# Stepwise changes to a nanobody designed against pantoate–beta-alanine ligase

The target is pantoate–beta-alanine ligase from Hyphomonas sp.

Target sequence, possibly a single domain: RRAAGAMFAALHRASVRLSQGALPSDVRPEAEAHLLRSGFRSVDYVALVDQDTLAALPDDAPIPPGTARLLGAAWLGRTRLIDNLSVTR

Starting nanobody (VHH), numbered sequentially along the chain: QVQLVESGGGLVQPGGSLRLSCAASGFTSDDDAEGWFRQDPGKEREFVAALVLIIDLTAYADSVKGRFTISRDNAKNTLYLQMNNPKPEDTAVYYCARRPHFFGSYTSSDYTYWGQGTQVTVSS

The two are predicted to dock like this:
Amino acid sequence: RRAAGAMFAALHRASVRLSQGALPSDVRPEAEAHLLRSGFRSVDYVALVDQDTLAALPDDAPIPPGTARLLGAAWLGRTRLIDNLSVTR
Amino acid sequence: QVQLVESGGGLVQPGGSLRLSCAASGFTSDDDAEGWFRQDPGKEREFVAALVLIIDLTAYADSVKGRFTISRDNAKNTLYLQMNNPKPEDTAVYYCARRPHFFGSYTSSDYTYWGQGTQVTVSS
């Protein structure tokens, strides 16, 4: 359960940075590093998509106005955890 | 081995309705996206709608918003396209498609697996 909390904490911190205009190319590696430091064995992805079109958002620009969806998948031992949250700008 | 099989195509009158089905088998990942594309002869496949399996997020082409609804029965591994109020310009071969990891573009090149297609004809 603390591991599930670590996934959410990493994604939430990333979401705050993204909502403030940080670039996905900066934020995704930070979130991955956060997950690894929290005890996850490996990270499958930290992904950012437009919630309405499901298109991947560009890495080198702030997220556009509207709602994005941030998702993460990572391995805690033999368990693959997946979580997601909305990011509004 | 993985498979997508479409059904439900046919002739429909404008203002009517038609439901397409796509049965999926053999897939093991749940963070994929499934979708519908359509194609006129000699043209590229056009995106119609997509659904993210794990969180039930959907996307639609502007030309079908408000008329078509994508849905999935996860117990049956079956994707649906409910086509309400179809128009003659909706006439096409409709393809079911599935891609690994929903976080990409919605162009046909991002989808790895395809069904054989089902013809929808909207008469006037």

All structures and binding outcomes described here come from computation rather than measurement.

## Step 1. H101G and Y106T

Making H101G and Y106T together in CDR3 gives a better predicted binder, which becomes the working design. The starting nanobody cannot be placed reliably on the target, whereas this variant can. Neither G101 nor T106 makes a lasting target contact, so any benefit is probably indirect, perhaps through a less bulky, more flexible loop.

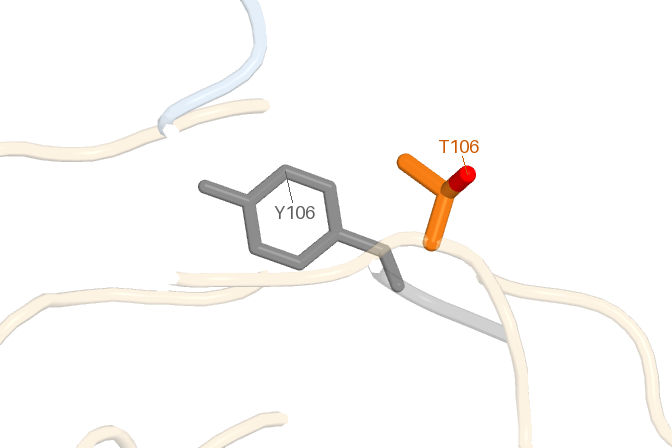
Y106T, with the old binder laid onto the new pose and no target residue near enough to draw; close-ups show old side chains gray, new ones orange and target residues blue. The close-ups each come from a single predicted structure, whose polar contacts are dashed; the text goes by what most predictions agree on, which may be fewer bonds.

## Step 2. L57Q

With L57Q in CDR2, the nanobody is a poorer predicted binder. Binder L57 rests against target Q51, L54 and R69, and with glutamine in its place the binding pose becomes uncertain. A polar amide is probably ill suited to covering a leucine and the aliphatic parts of its neighbors. L57 stays.

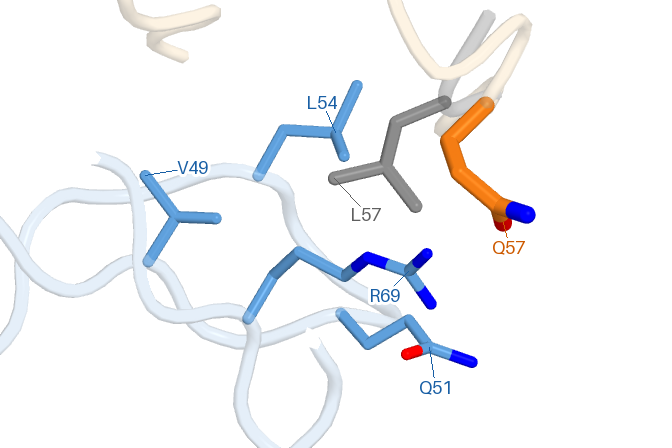
L57Q beside target V49, Q51, L54 and R69.

## Step 3. L57F

L57F yields a poorer predicted binder than the working design. Phenylalanine keeps the position hydrophobic, yet the leucine's contacts with target Q51, L54 and R69 give way to an unreliable pose. The site appears to select for shape as well as hydrophobicity, and the change is dropped.

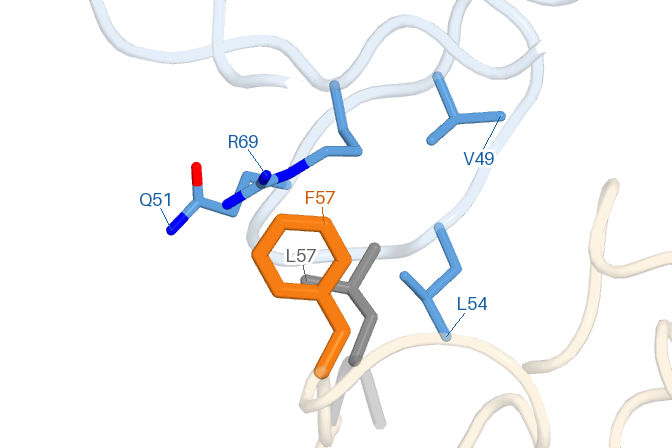
L57F with target V49, Q51, L54 and R69.

## Step 4. R99K and T106R

The CDR3 pair R99K and T106R makes a better predicted binder, and both are carried forward. Position 99 has no persistent target contact as either residue. Binder R106, unlike the short threonine, reaches a target loop, lying against T53 and hydrogen bonding to the backbone of D52. Binder F103 also gains contact with target A55. The added reach is a plausible contributor, although the two changes are not tested apart.

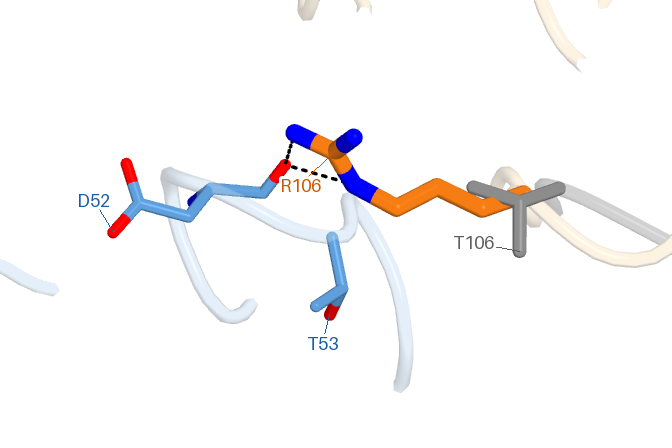
T106R next to target D52 and T53.

## Step 5. S105P

S105P, in CDR3, produces a poorer predicted binder. The serine only grazes target T53, while the proline presses against target L54. Meanwhile, binder V52 loses target L54, binder F103 loses target A55, and the main-chain hydrogen bond between binder G104 and target L54 disappears. The proline ring may crowd or constrain this stretch at the expense of its neighbors, and S105 is retained.

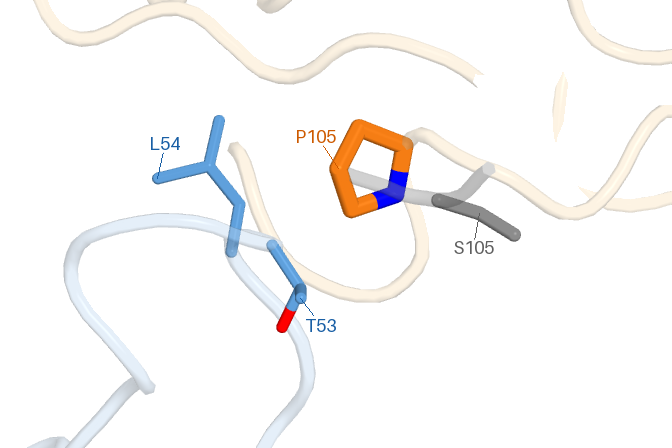
S105P alongside target T53 and L54.

## Step 6. G104E

Introducing G104E into CDR3 leaves the nanobody a poorer predicted binder. The main-chain hydrogen bond from this position to target L54 survives, and binder A59 gains target T53. However, binder F103 parts from target A55, and binder R106 loses its bond to the target D52 backbone. Glycine may allow a close approach that a larger side chain disturbs. The working design keeps G104.

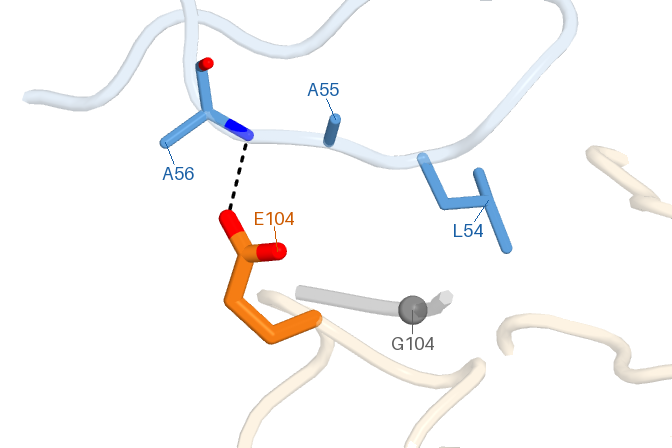
G104E near target L54, A55 and A56.

## Step 7. V52L

A better predicted binder results from V52L in CDR2, and it becomes the working design. Valine and leucine both lie against target L54, so no new partner accounts for the gain. Leucine is one carbon larger and reaches farther, and it probably fills the space around this hydrophobic loop residue more completely.

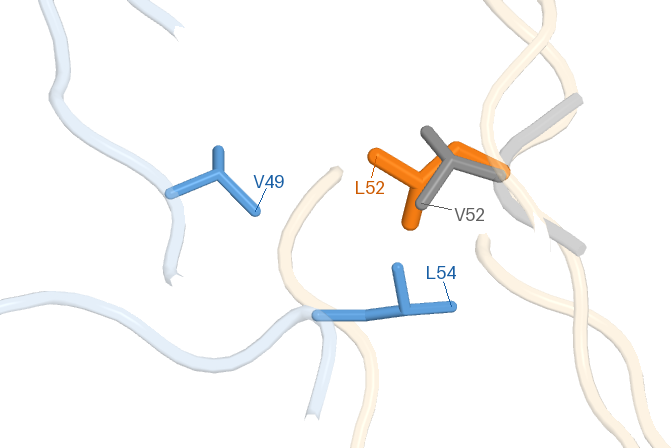
V52L with target V49 and L54.

## Step 8. L57F

L57F, now made with binder L52 in place, gives a much poorer predicted binder. Binder L57 contacts target V49, Q51, L54 and R69 in the working design. Phenylalanine holds on to Q51 and R69 but loses the hydrophobic V49 and L54. The flat, rigid ring seems unable to settle where the branched leucine does, consistent with step 3, and L57 remains.

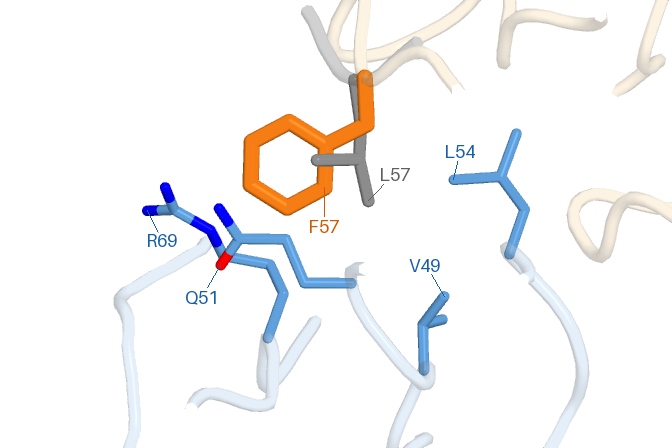
L57F among target V49, Q51, L54 and R69.

## Step 9. A50V and G104I

Combining A50V in CDR2 with G104I in CDR3 makes a far poorer predicted binder, and neither is kept. In the working design, binder A50 brushes target L54 and binder G104 forms a main-chain hydrogen bond with it. The variant has no dependable pose. Both changes add beta-branched bulk beside the same target residue, so crowding is a reasonable inference, though it cannot be assigned to either one.

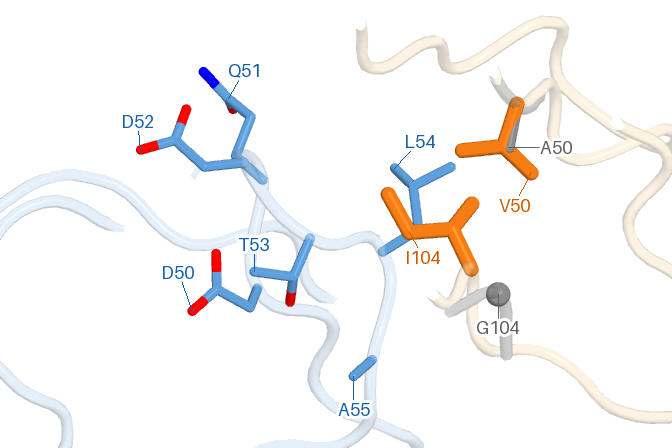
G104I and A50V, with the variant laid onto the earlier design's pose beside target residues D50 to A55.

## Step 10. I55G

With I55G in CDR2, the variant is about as good a predicted binder as the working design and is not adopted. The isoleucine lies on target L71 and N84, whereas glycine only skims R69 and N84.

Gains and losses elsewhere appear to balance. Binder I54 picks up target L71, binder D30 meets target I82, and binder D31 hydrogen bonds to target Y45. In CDR3, F103 loses target A55, G104 its bond to target L54, and R106 its bond to target D52.

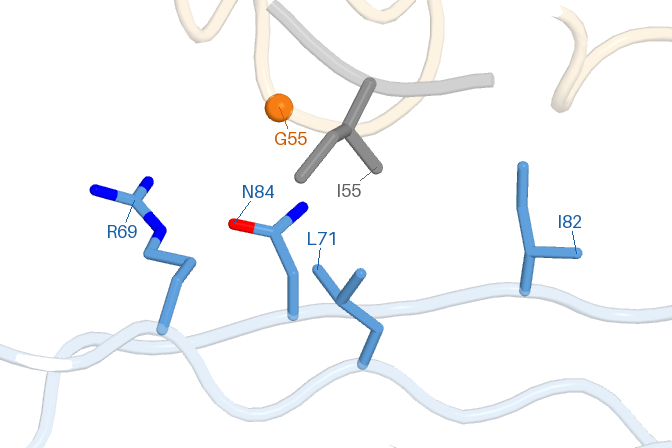
I55G with target R69, L71, I82 and N84.

## Step 11. F103Y and R106I

F103Y and R106I, both in CDR3, give a comparable predicted binder, so the working design stands. Tyrosine covers the same target residues as phenylalanine: A47, V49, A55 and A56. Isoleucine keeps the contact with target T53 but has no side-chain donor for the D52 backbone. Unless the changes offset each other, that hydrogen bond seems to contribute little.

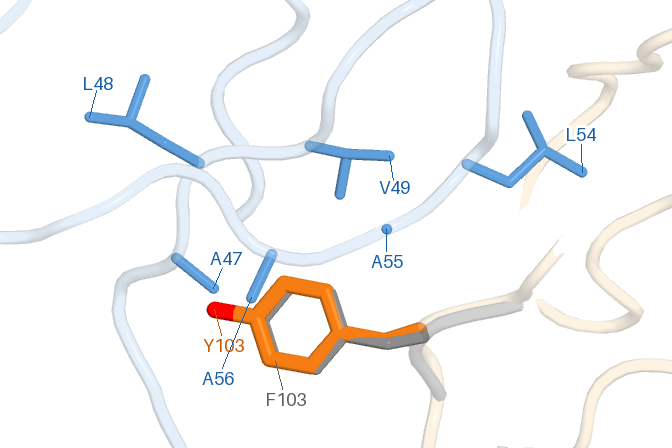
F103Y beside target A47, L48, V49, L54, A55 and A56.

## Step 12. F102W

The CDR3 change F102W gives a better predicted binder and is carried forward. Phenylalanine sits on target strand residues Y45, A47, V49 and L71. Tryptophan keeps Y45, A47 and V49 and trades L71 for A56 in the loop. Binder F103 withdraws from target A47, V49 and A55, while binder D31 gains a hydrogen bond to target Y45. The broader indole probably covers this hydrophobic surface well enough to take over part of its neighbor's role.

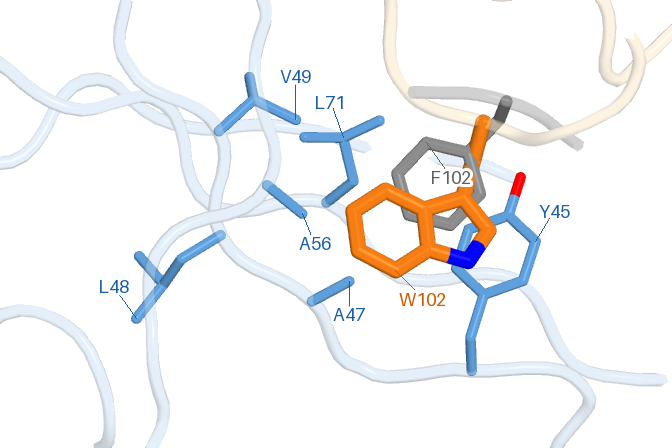
F102W against target Y45, A47, L48, V49, A56 and L71.

## Step 13. L57E and F103E

L57E in CDR2 and F103E in CDR3 together make a much poorer predicted binder and are discarded. Binder E57 keeps target Q51 and forms a salt bridge with R69, but loses L54. Binder E103 still touches target A56. Binder I55 moves from target L71 to R69, binder D31 gains target I82, and binder I54 gains a backbone hydrogen bond with target N84. These additions probably cannot repay the cost of placing carboxylates against a largely nonpolar surface.

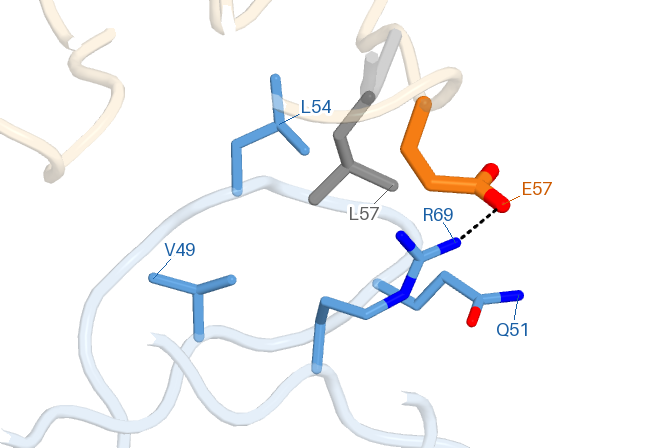
L57E with target V49, Q51, L54 and R69.

## Step 14. D30L

After D30L in CDR1, the nanobody is neither a better nor a poorer predicted binder to any clear degree. Neither the aspartate nor the leucine stays in contact with the target, which may be why exchanging charge for hydrophobic bulk matters little. The working design is unchanged.

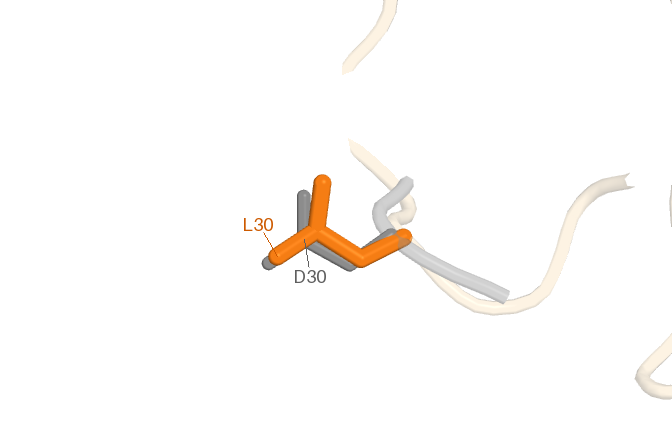
D30L, with no target residue close enough to be drawn.

## Step 15. S105H

S105H in CDR3 yields a far poorer predicted binder. Where serine has only a glancing contact with target T53, histidine lies against target L54 and hydrogen bonds to the backbone of T53 and L54. The pose shifts, however. Binder W102 leaves target Y45 and A47 for L71 and I82, binder I55 loses target L71, and binder D31 gains target I82. As with proline, a larger residue here seems to win local contact by unseating more valuable ones. S105 stays.

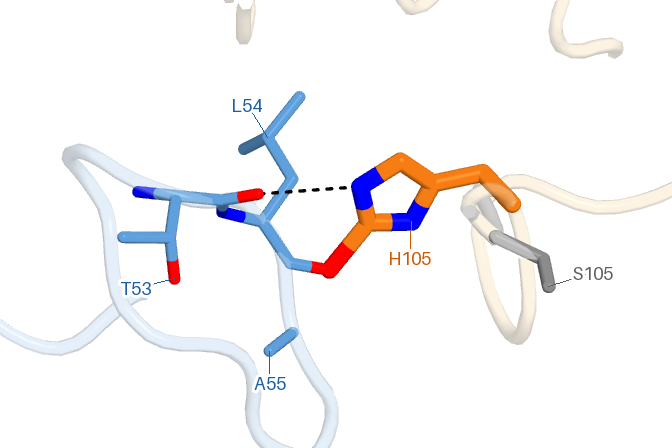
S105H near target T53, L54 and A55, with the old binder laid onto the new pose.

## Step 16. W102M and R106H

The variant carrying W102M and R106H in CDR3 is a much poorer predicted binder and is set aside. Methionine retains target Y45 but gives up A47, V49 and A56. Position 106 moves from target T53 to L54, where histidine also bonds to the backbone. Binder F103 swaps target A56 for Y45 and A47, binder A59 gains target T53, and binder G104 loses its bond to target L54. Reduced coverage at 102 is a likely cause, but the histidine may contribute.

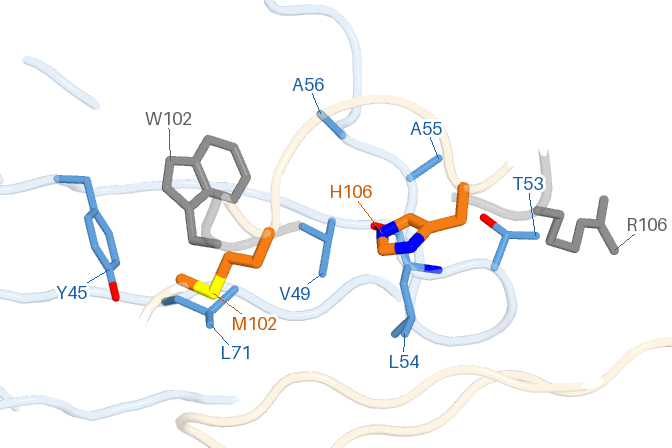
W102M and R106H with target Y45, V49, T53, L54, A55, A56 and L71.

## Step 17. D30L, E34M, I55G and T112V

D30L and E34M in CDR1, I55G in CDR2 and T112V in CDR3 together give a better predicted binder, and all are kept. Binder L30 now brushes target I82, while positions 34 and 112 make no lasting target contact before or after. Glycine at 55 gives up target L71 and only grazes N84.

Binder W102 picks up target L71, binder I54 gains target N84, and binder A59 gains target T53. Binder D31 no longer stacks against target Y45, binder L57 loses target Q51, and binder F103 loses target A56. D30L and I55G each made little difference alone in earlier designs, so the gain may come from the other changes or from the combination; the contacts do not settle it.

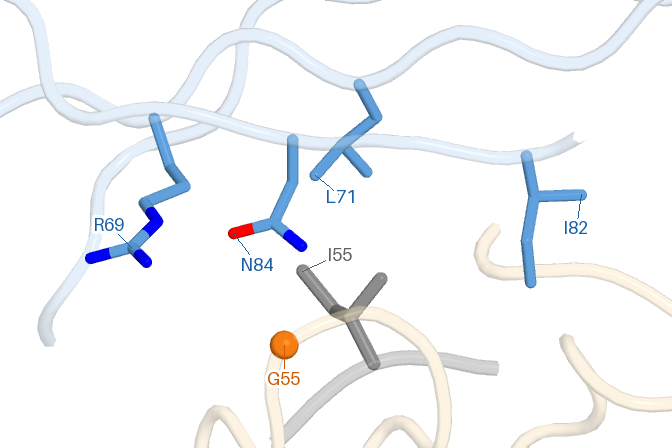
I55G beside target R69, L71, I82 and N84.

## The final design

The step 17 design is the best overall, a far better predicted binder than the start, with a confidently modelled interface. It carries D30L, E34M, V52L, I55G, R99K, H101G, F102W, Y106R and T112V.

Final sequence: QVQLVESGGGLVQPGGSLRLSCAASGFTSLDDAMGWFRQDPGKEREFVAALLLIGDLTAYADSVKGRFTISRDNAKNTLYLQMNNPKPEDTAVYYCARKPGWFGSRTSSDYVYWGQGTQVTVSS

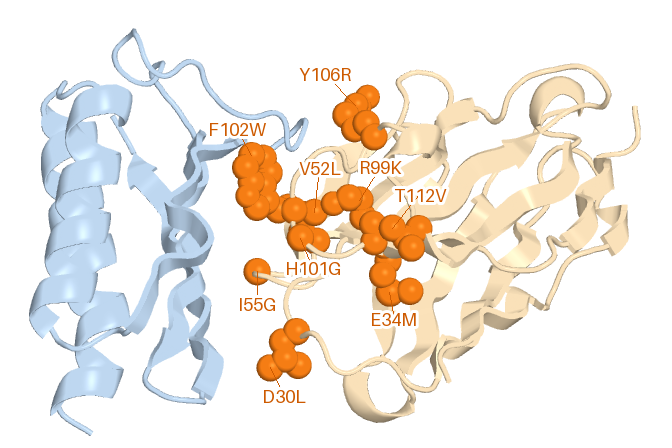
The final complex, with the target pale blue, the binder pale orange and side chains that differ from the start as orange spheres.

## What the target wants from a binder

The predictions favor hydrophobic coverage of the target's strands and the adjoining loop. Binder position 102 suits a broad aromatic residue, with tryptophan spanning target Y45, A47, V49, A56 and L71. Target L54 is best met by aliphatic side chains: leucine at binder 52, and leucine at 57, which also lies against target R69. Binder A59 adds contact with target T53 and L54, and binder I54 covers target L71, D83 and N84.

Polar contacts complete the modelled interface, though their individual value is not established. Binder D31 hydrogen bonds to target Y45 and forms a salt bridge with R80, and binder R106 bonds to the target T53 backbone.

The predictions also favor keeping binder G104 and S105 small where they pass the target loop. They disfavor polar, charged or aromatic replacements for binder L57, and added bulk that gains a local hydrogen bond while displacing the hydrophobic contacts.